# Editing a minibinder against a Devosia glyoxalase-family protein

## The covered surface

The binder, an 81-residue miniprotein, covered a patch of helix and neighbouring strand on a glyoxalase/bleomycin resistance/dioxygenase family protein from Devosia. All structures and binding effects were computed, not measured.

Target sequence: MEETNPARFGIILKTENFAECVKFYRDVLSLGVWYQKPDLLCFHFGAESYLMVERGGVGSSQRKGSEANPVVLRFDVPDVDRAAERIAGLGVDVEVLRFEWGMIAIFSDPDGNPCEFKNADDPYFELP

Starting binder: SKYGVKVNPGTILLILRVKDPSGEVIDMEPVLFPKSEPYTEENAEGFKVMAKELAAVDKGDESPLEDDYTVEIEIVDEAEQ

In silico complex, binder last:
Amino acid sequence: MEETNPARFGIILKTENFAECVKFYRDVLSLGVWYQKPDLLCFHFGAESYLMVERGGVGSSQRKGSEANPVVLRFDVPDVDRAAERIAGLGVDVEVLRFEWGMIAIFSDPDGNPCEFKNADDPYFELP
Amino acid sequence: SKYGVKVNPGTILLILRVKDPSGEVIDMEPVLFPKSEPYTEENAEGFKVMAKELAAVDKGDESPLEDDYTVEIEIVDEAEQ
Repeated sequence: MEETNPARFGIILKTENFAECVKFYRDVLSLGVWYQKPDLLCFHFGAESYLMVERGGVGSSQRKGSEANPVVLRFDVPDVDRAAERIAGLGVDVEVLRFEWGMIAIFSDPDGNPCEFKNADDPYFELP
Repeated sequence: SKYGVKVNPGTILLILRVKDPSGEVIDMEPVLFPKSEPYTEENAEGFKVMAKELAAVDKGDESPLEDDYTVEIEIVDEAEQ
């Protein structure tokens, strides 16, 4: 049986709000920079993945719904309240939602793309 | 590294020295560039534009490319030092 077997997983975020998004992911979310070229910065996104912010696309500072952008960038973190508090202290409009199964914190990047923190201690990710 | 980054023999550093319109020096992170890729005038200009844009965001400047921002690039190969 032949599998695709990718060496890396990545997301390319194309935005007209290039500098703002770069500063957001680098300084607010503290993602490490893997490399950069004149029209992009490639950030580490977890252990074996990347988020590449690339110049281009149609920019918007308004929050995007699922009709405009059905993809959510999710960061599984050990402490959602602490992570939400940190970025709120840096000026991000963040909403914490609590459920019996866990919690998320929702926010947007400067291009209006949906982002969220999620509790990392999710038993579904421990299933065999 | 003297500039606070990890480098290997196949990598050079681009040191971006930015001054805003008032002449204030802005501290920018070095750019890692692979020696295996050609470093062209187009690359240099693109990195200067990027550096101006990134420096200007913190200052709230909406027109960094039309203002008197200046950028100089120094190429450093720490593997040869």

The target's helix offered nonpolar F18, A19 and V22 alongside charged E20, K23 and R26. Beside it ran the stretch from V33 to P38, mostly strand, and another strand supplied R55. The starting binder met this surface mainly through helix 1, with strand 2 contributing V31. Each design was compared with the parent sequence, meaning the best one up to that point.

## Helix 1 and the loop at position 8

The first design carried M50L in helix 1, where methionine had rested against the target's F18, P38 and L41. The modelled interaction became much stronger, and this design became the parent sequence. Leucine touched only F18, but strand 2 gained contacts: binder L32 formed a backbone hydrogen bond with target Q36, P34 met target Y35, and E29 met target R26. The shorter, branched side chain may have let the strand settle against the target.

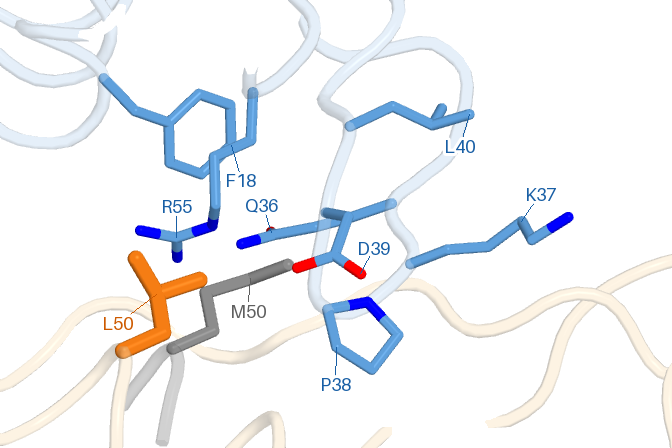
M50L near target F18, Q36, K37 and P38, with the old side chain gray, the new one orange and target residues blue. Only one of the repeated predictions is pictured each time, with dashes for its possible hydrogen bonds; the text follows the consensus of the predictions, so the two can differ.

N8P replaced a binder loop asparagine that only grazed the target's W34. It greatly weakened the modelled interaction and was dropped. Proline made no lasting contact, and the newly gained strand 2 contacts disappeared. Proline restricts the backbone, so in this sequence it may have disturbed the seating of the strand.

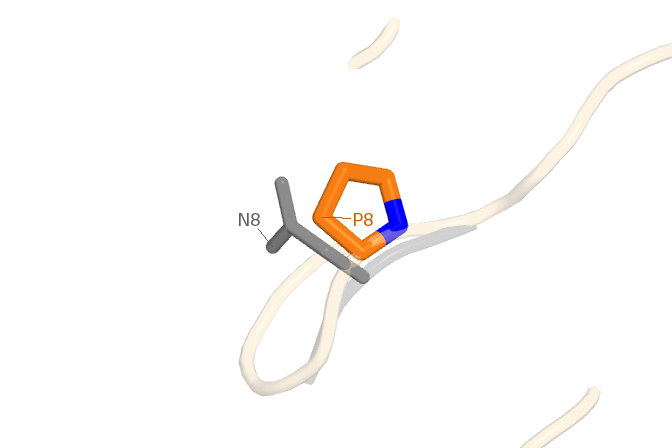
N8P, with the old binder laid onto the new pose and no target residue close enough to be drawn.

## The helix 1 face and strand 2

P34Q+E53I+L54M changed a strand proline lying against target Y35 and K37, a glutamate paired with target R55, and a leucine covering target A19, V22 and K23. The modelled interaction was far weaker, and the binder could not be placed reliably. Isoleucine cannot form the salt bridge to R55, but this design could not separate that loss from the other edits.

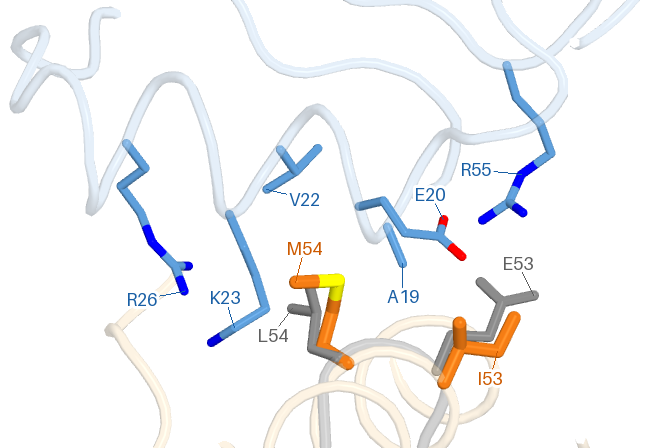
L54M and E53I near target A19, V22, K23 and R55, with the variant laid onto the earlier design's pose.

In L50M+E53K+D58E, the original residues had contacted target F18 and formed salt bridges with target R55 and K23, respectively. Again the modelled interaction weakened sharply, leaving no dependable bound arrangement. Lysine would put a positive charge opposite R55, and methionine undid the earlier gain, so either or both could have contributed.

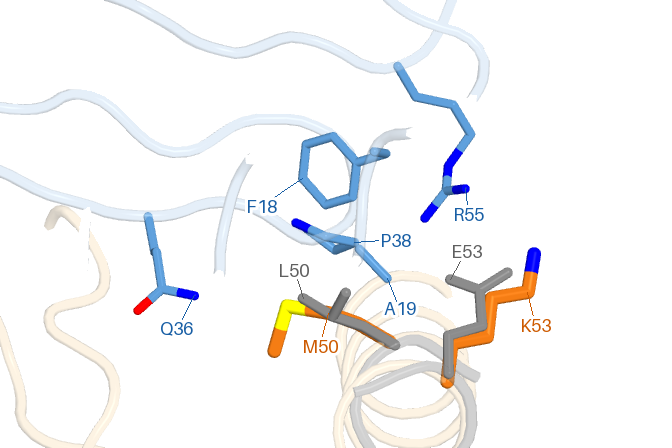
L50M and E53K near target F18, P38 and R55.

N43F put an aromatic ring in helix 1 where asparagine had touched the target's P38. A weaker modelled interaction followed, and the edit was discarded. Phenylalanine still met P38, but binder E29, L32 and P34 lost their contacts with R26, Q36 and Y35, and binder D58 came near the like-charged target D27. The bulky ring probably shifted the binder.

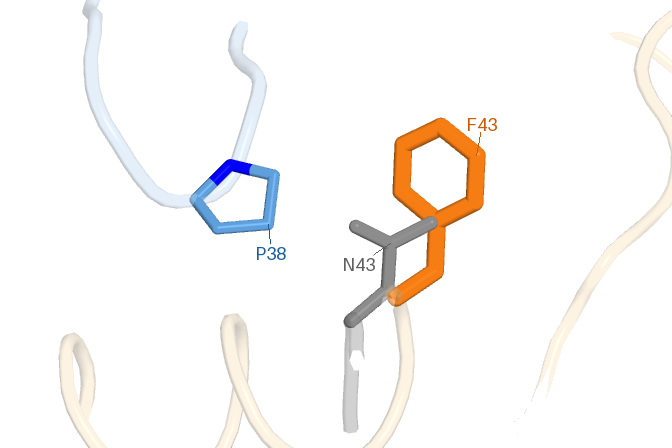
N43F beside target P38.

L50R exchanged the leucine on target F18 for a long, charged side chain. The modelled interaction got weaker. Arginine reached target F18, P38 and L41 and hydrogen-bonded to Q36 and the K37 backbone, while binder E29 formed a salt bridge with R26. However, the strand's backbone bond to Q36 and its contact with Y35 were lost. As with the starting methionine, a longer reach seemed to come at the strand's expense.

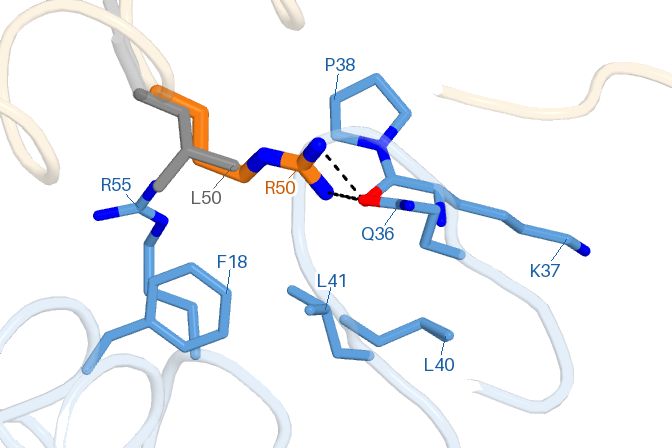
L50R among target F18, Q36, K37, P38 and L41.

V31R+L32E+E53D altered a valine against target Q36, a leucine that touched target V33 and bonded to the Q36 backbone, and the glutamate paired with target R55. The result was a far weaker modelled interaction with no trustworthy placement. Charges on the nonpolar strand positions and a shorter reach toward R55 were both plausible causes.

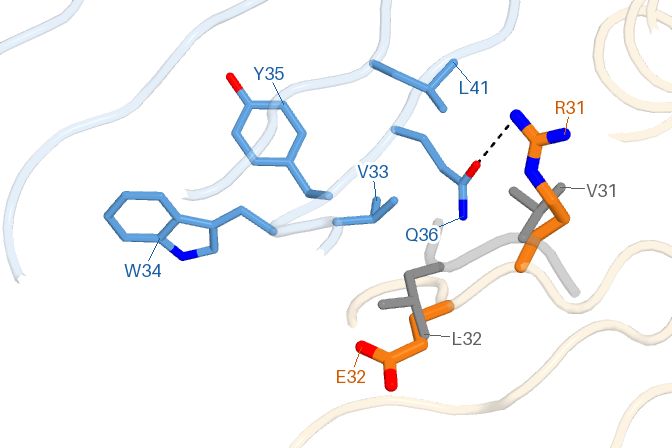
L32E and V31R near target V33, W34, Y35 and Q36.

## The strand edge and its surroundings

L32Y+N43D+P64I changed the same strand leucine, the asparagine on target P38, and a loop proline with no lasting target contact. The modelled interaction grew stronger, and all three edits passed into the parent sequence. Binder Y32 kept the backbone bond to Q36, D43 only brushed P38, and I64 stayed clear of the target. Elsewhere, binder E29 formed salt bridges with target K23 and R26, and binder F33 met target K37. Better seating of strand 2 was a likely explanation, though no single edit could be credited.

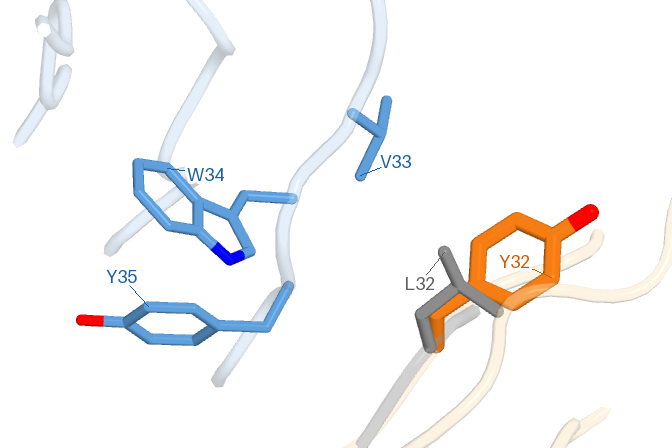
L32Y beside target V33, W34 and Y35.

N8P was then tested in this parent sequence, where the asparagine hydrogen-bonded to the backbone of target V33 and W34. This time it strengthened the modelled interaction and was carried forward. Proline gave up that bonding but lay against V33, as binder Y32 now did too. The two rings may have formed a small nonpolar patch unavailable with L32. The same edit thus had opposite effects in different backgrounds.

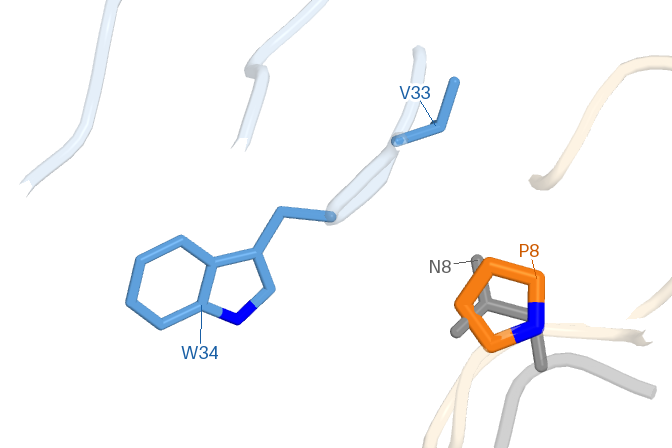
N8P beside target V33 and W34.

Y32N+L50M+A51Y replaced the tyrosine at target V33 and Q36, the leucine on target F18, and a helix alanine with no persistent contact. The modelled interaction became much weaker. N32 kept the backbone bond but left V33, M50 touched only F18, and Y51 hydrogen-bonded to target Q36. Binder T11 lost target Y35, and E29 lost its salt bridge to K23. The new hydrogen bond apparently did not make up for these losses, whichever edit caused them.

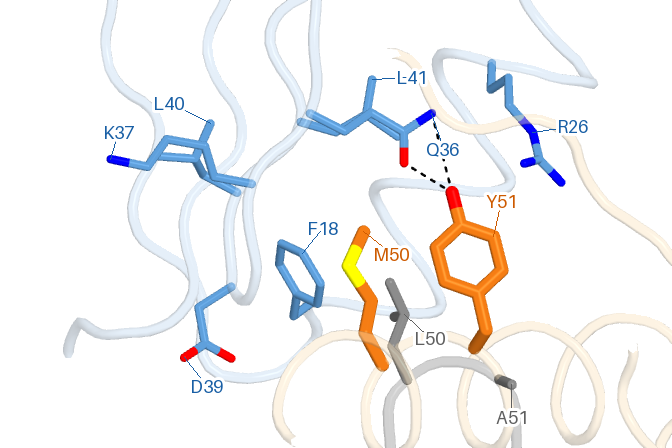
L50M and A51Y near target F18, Q36, K37 and L41.

P34V+F47Y+L50R changed the proline on target Y35 and K37, the phenylalanine across target Q36, K37 and P38, and the leucine on target F18. This combination left the modelled interaction far weaker and the binder's position uncertain. L50R had already been unfavourable alone, and the shares of the other edits remained unknown.

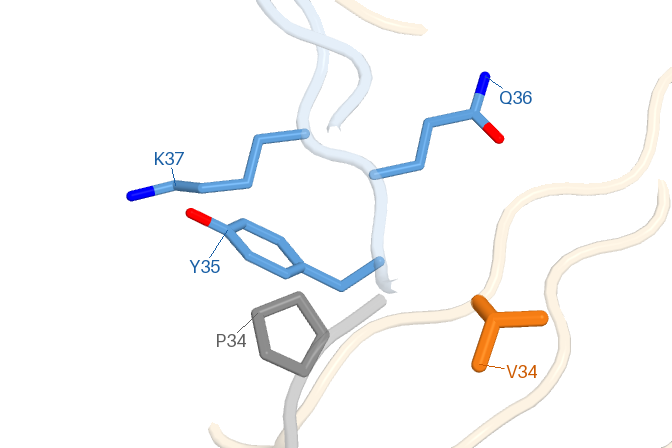
P34V near target Y35, Q36 and K37, with the variant laid onto the earlier design's pose.

## Position 57 and the loop opposite K37

V57Q replaced a helix 1 valine that lay against the target's A19 and E20. The modelled interaction weakened, so valine stayed. Glutamine retained E20 but lost A19, suggesting that a compact nonpolar side chain better suited the small alanine surface.

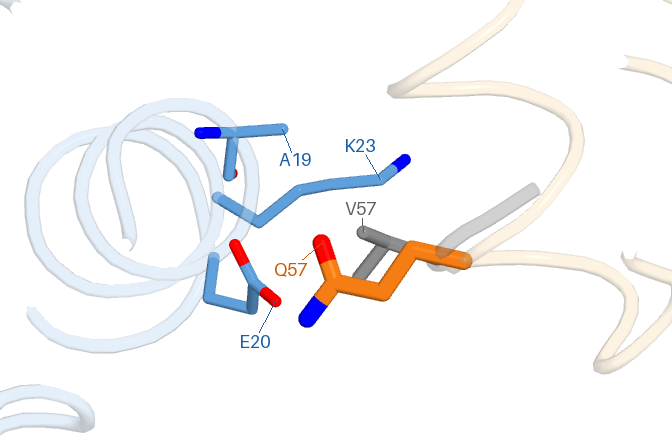
V57Q near target A19, E20 and K23.

E37G removed a binder loop glutamate that rested against the target's K37 and formed a salt bridge with it. The modelled interaction was essentially unchanged. Glycine made no lasting contact, implying that the bridge had added little, as is common for charge pairs exposed to water.

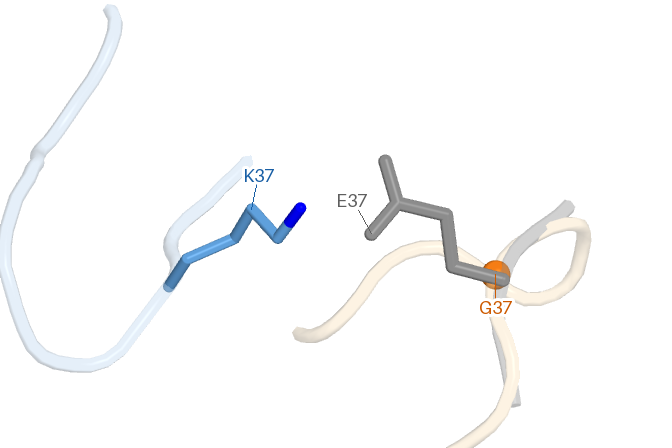
E37G opposite target K37.

E37D shortened the same glutamate while keeping its charge. It made no appreciable difference to the modelled interaction. Aspartate still paired with target K37, so the pairing appeared to tolerate either length.

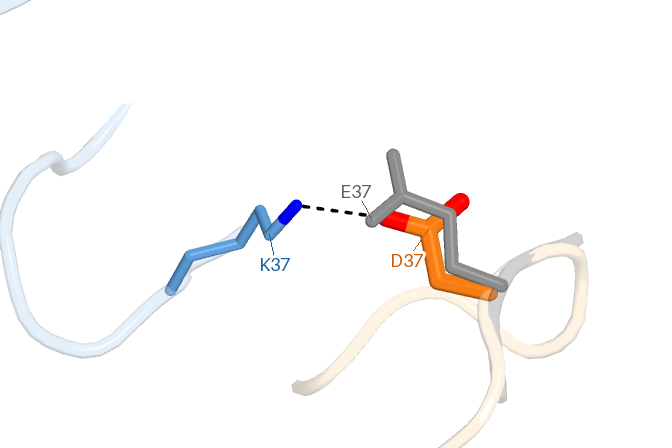
E37D opposite target K37.

E37S offered target K37 a small, neutral hydroxyl in place of that acidic partner. Once more the modelled interaction held about level. Serine hydrogen-bonded to the lysine, and the position seemed indifferent to the kind of contact made. The parent sequence kept E37.

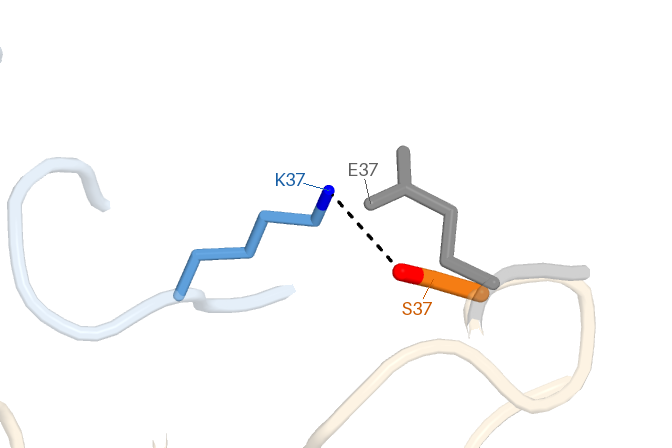
E37S opposite target K37.

## Helix 1 positions 47 and 54

F47T removed the ring that spanned target Q36, K37 and P38. On its own, this edit made the modelled interaction much weaker, and no reliable complex emerged. Threonine was probably too small to cover that stretch, and it is also less favourable in a helix.

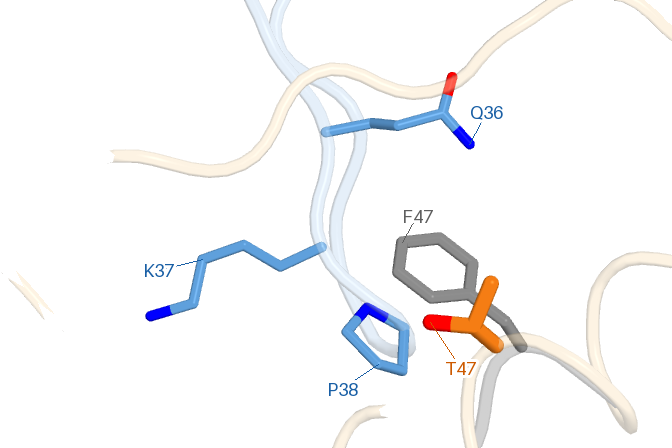
F47T near target Q36, K37 and P38.

L54M, now made alone, replaced the leucine over target A19, V22 and K23. The modelled interaction weakened greatly. Methionine touched the same residues, and the only loss was between binder V57 and target A19. The contacts did not explain so large an effect, although leucine's branched shape may have fitted more closely.

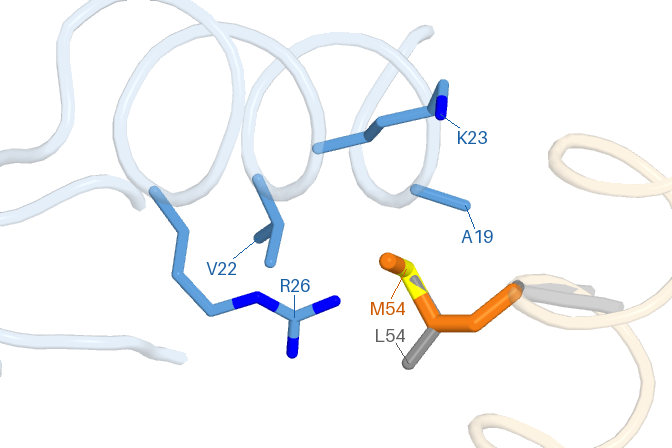
L54M near target A19, V22, K23 and R26.

## What the target wants from a binder

The best design carried N8P+L32Y+N43D+M50L+P64I. Its modelled interaction was far stronger than that of the starting binder, and its interface was predicted with confidence.

Final binder: SKYGVKVPPGTILLILRVKDPSGEVIDMEPVYFPKSEPYTEEDAEGFKVLAKELAAVDKGDESILEDDYTVEIEIVDEAEQ

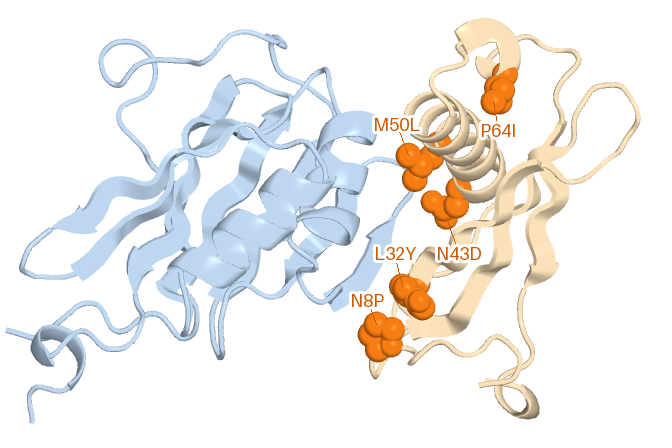
The final complex, with the target pale blue, the binder pale orange and side chains that differ from the start as orange spheres.

The predictions favor a nonpolar face on binder helix 1: a large ring at position 47 over target Q36 to P38, leucine at 50 on F18, leucine at 54 on A19 and V22, and valine at 57 on A19. They also favor strand 2 lying along the target's strand, with a backbone bond from binder position 32 to Q36 and with V31, F33 and P34 alongside. Proline at 8 helped only in the background containing Y32, D43 and I64, where it joined Y32 on target V33.

Acidic binder residues complemented the target's positive charges: E29 with K23 and R26, E53 with R55, and D58 with K23. None was edited alone, so their individual worth remained uncertain, whereas the salt bridge from binder position 37 appeared dispensable.

The predictions argue against methionine or arginine at binder position 50, methionine at 54, threonine at 47, glutamine at 57 and phenylalanine at 43. Added side-chain contacts were a poor trade when they came with the loss of the strand's backbone pairing.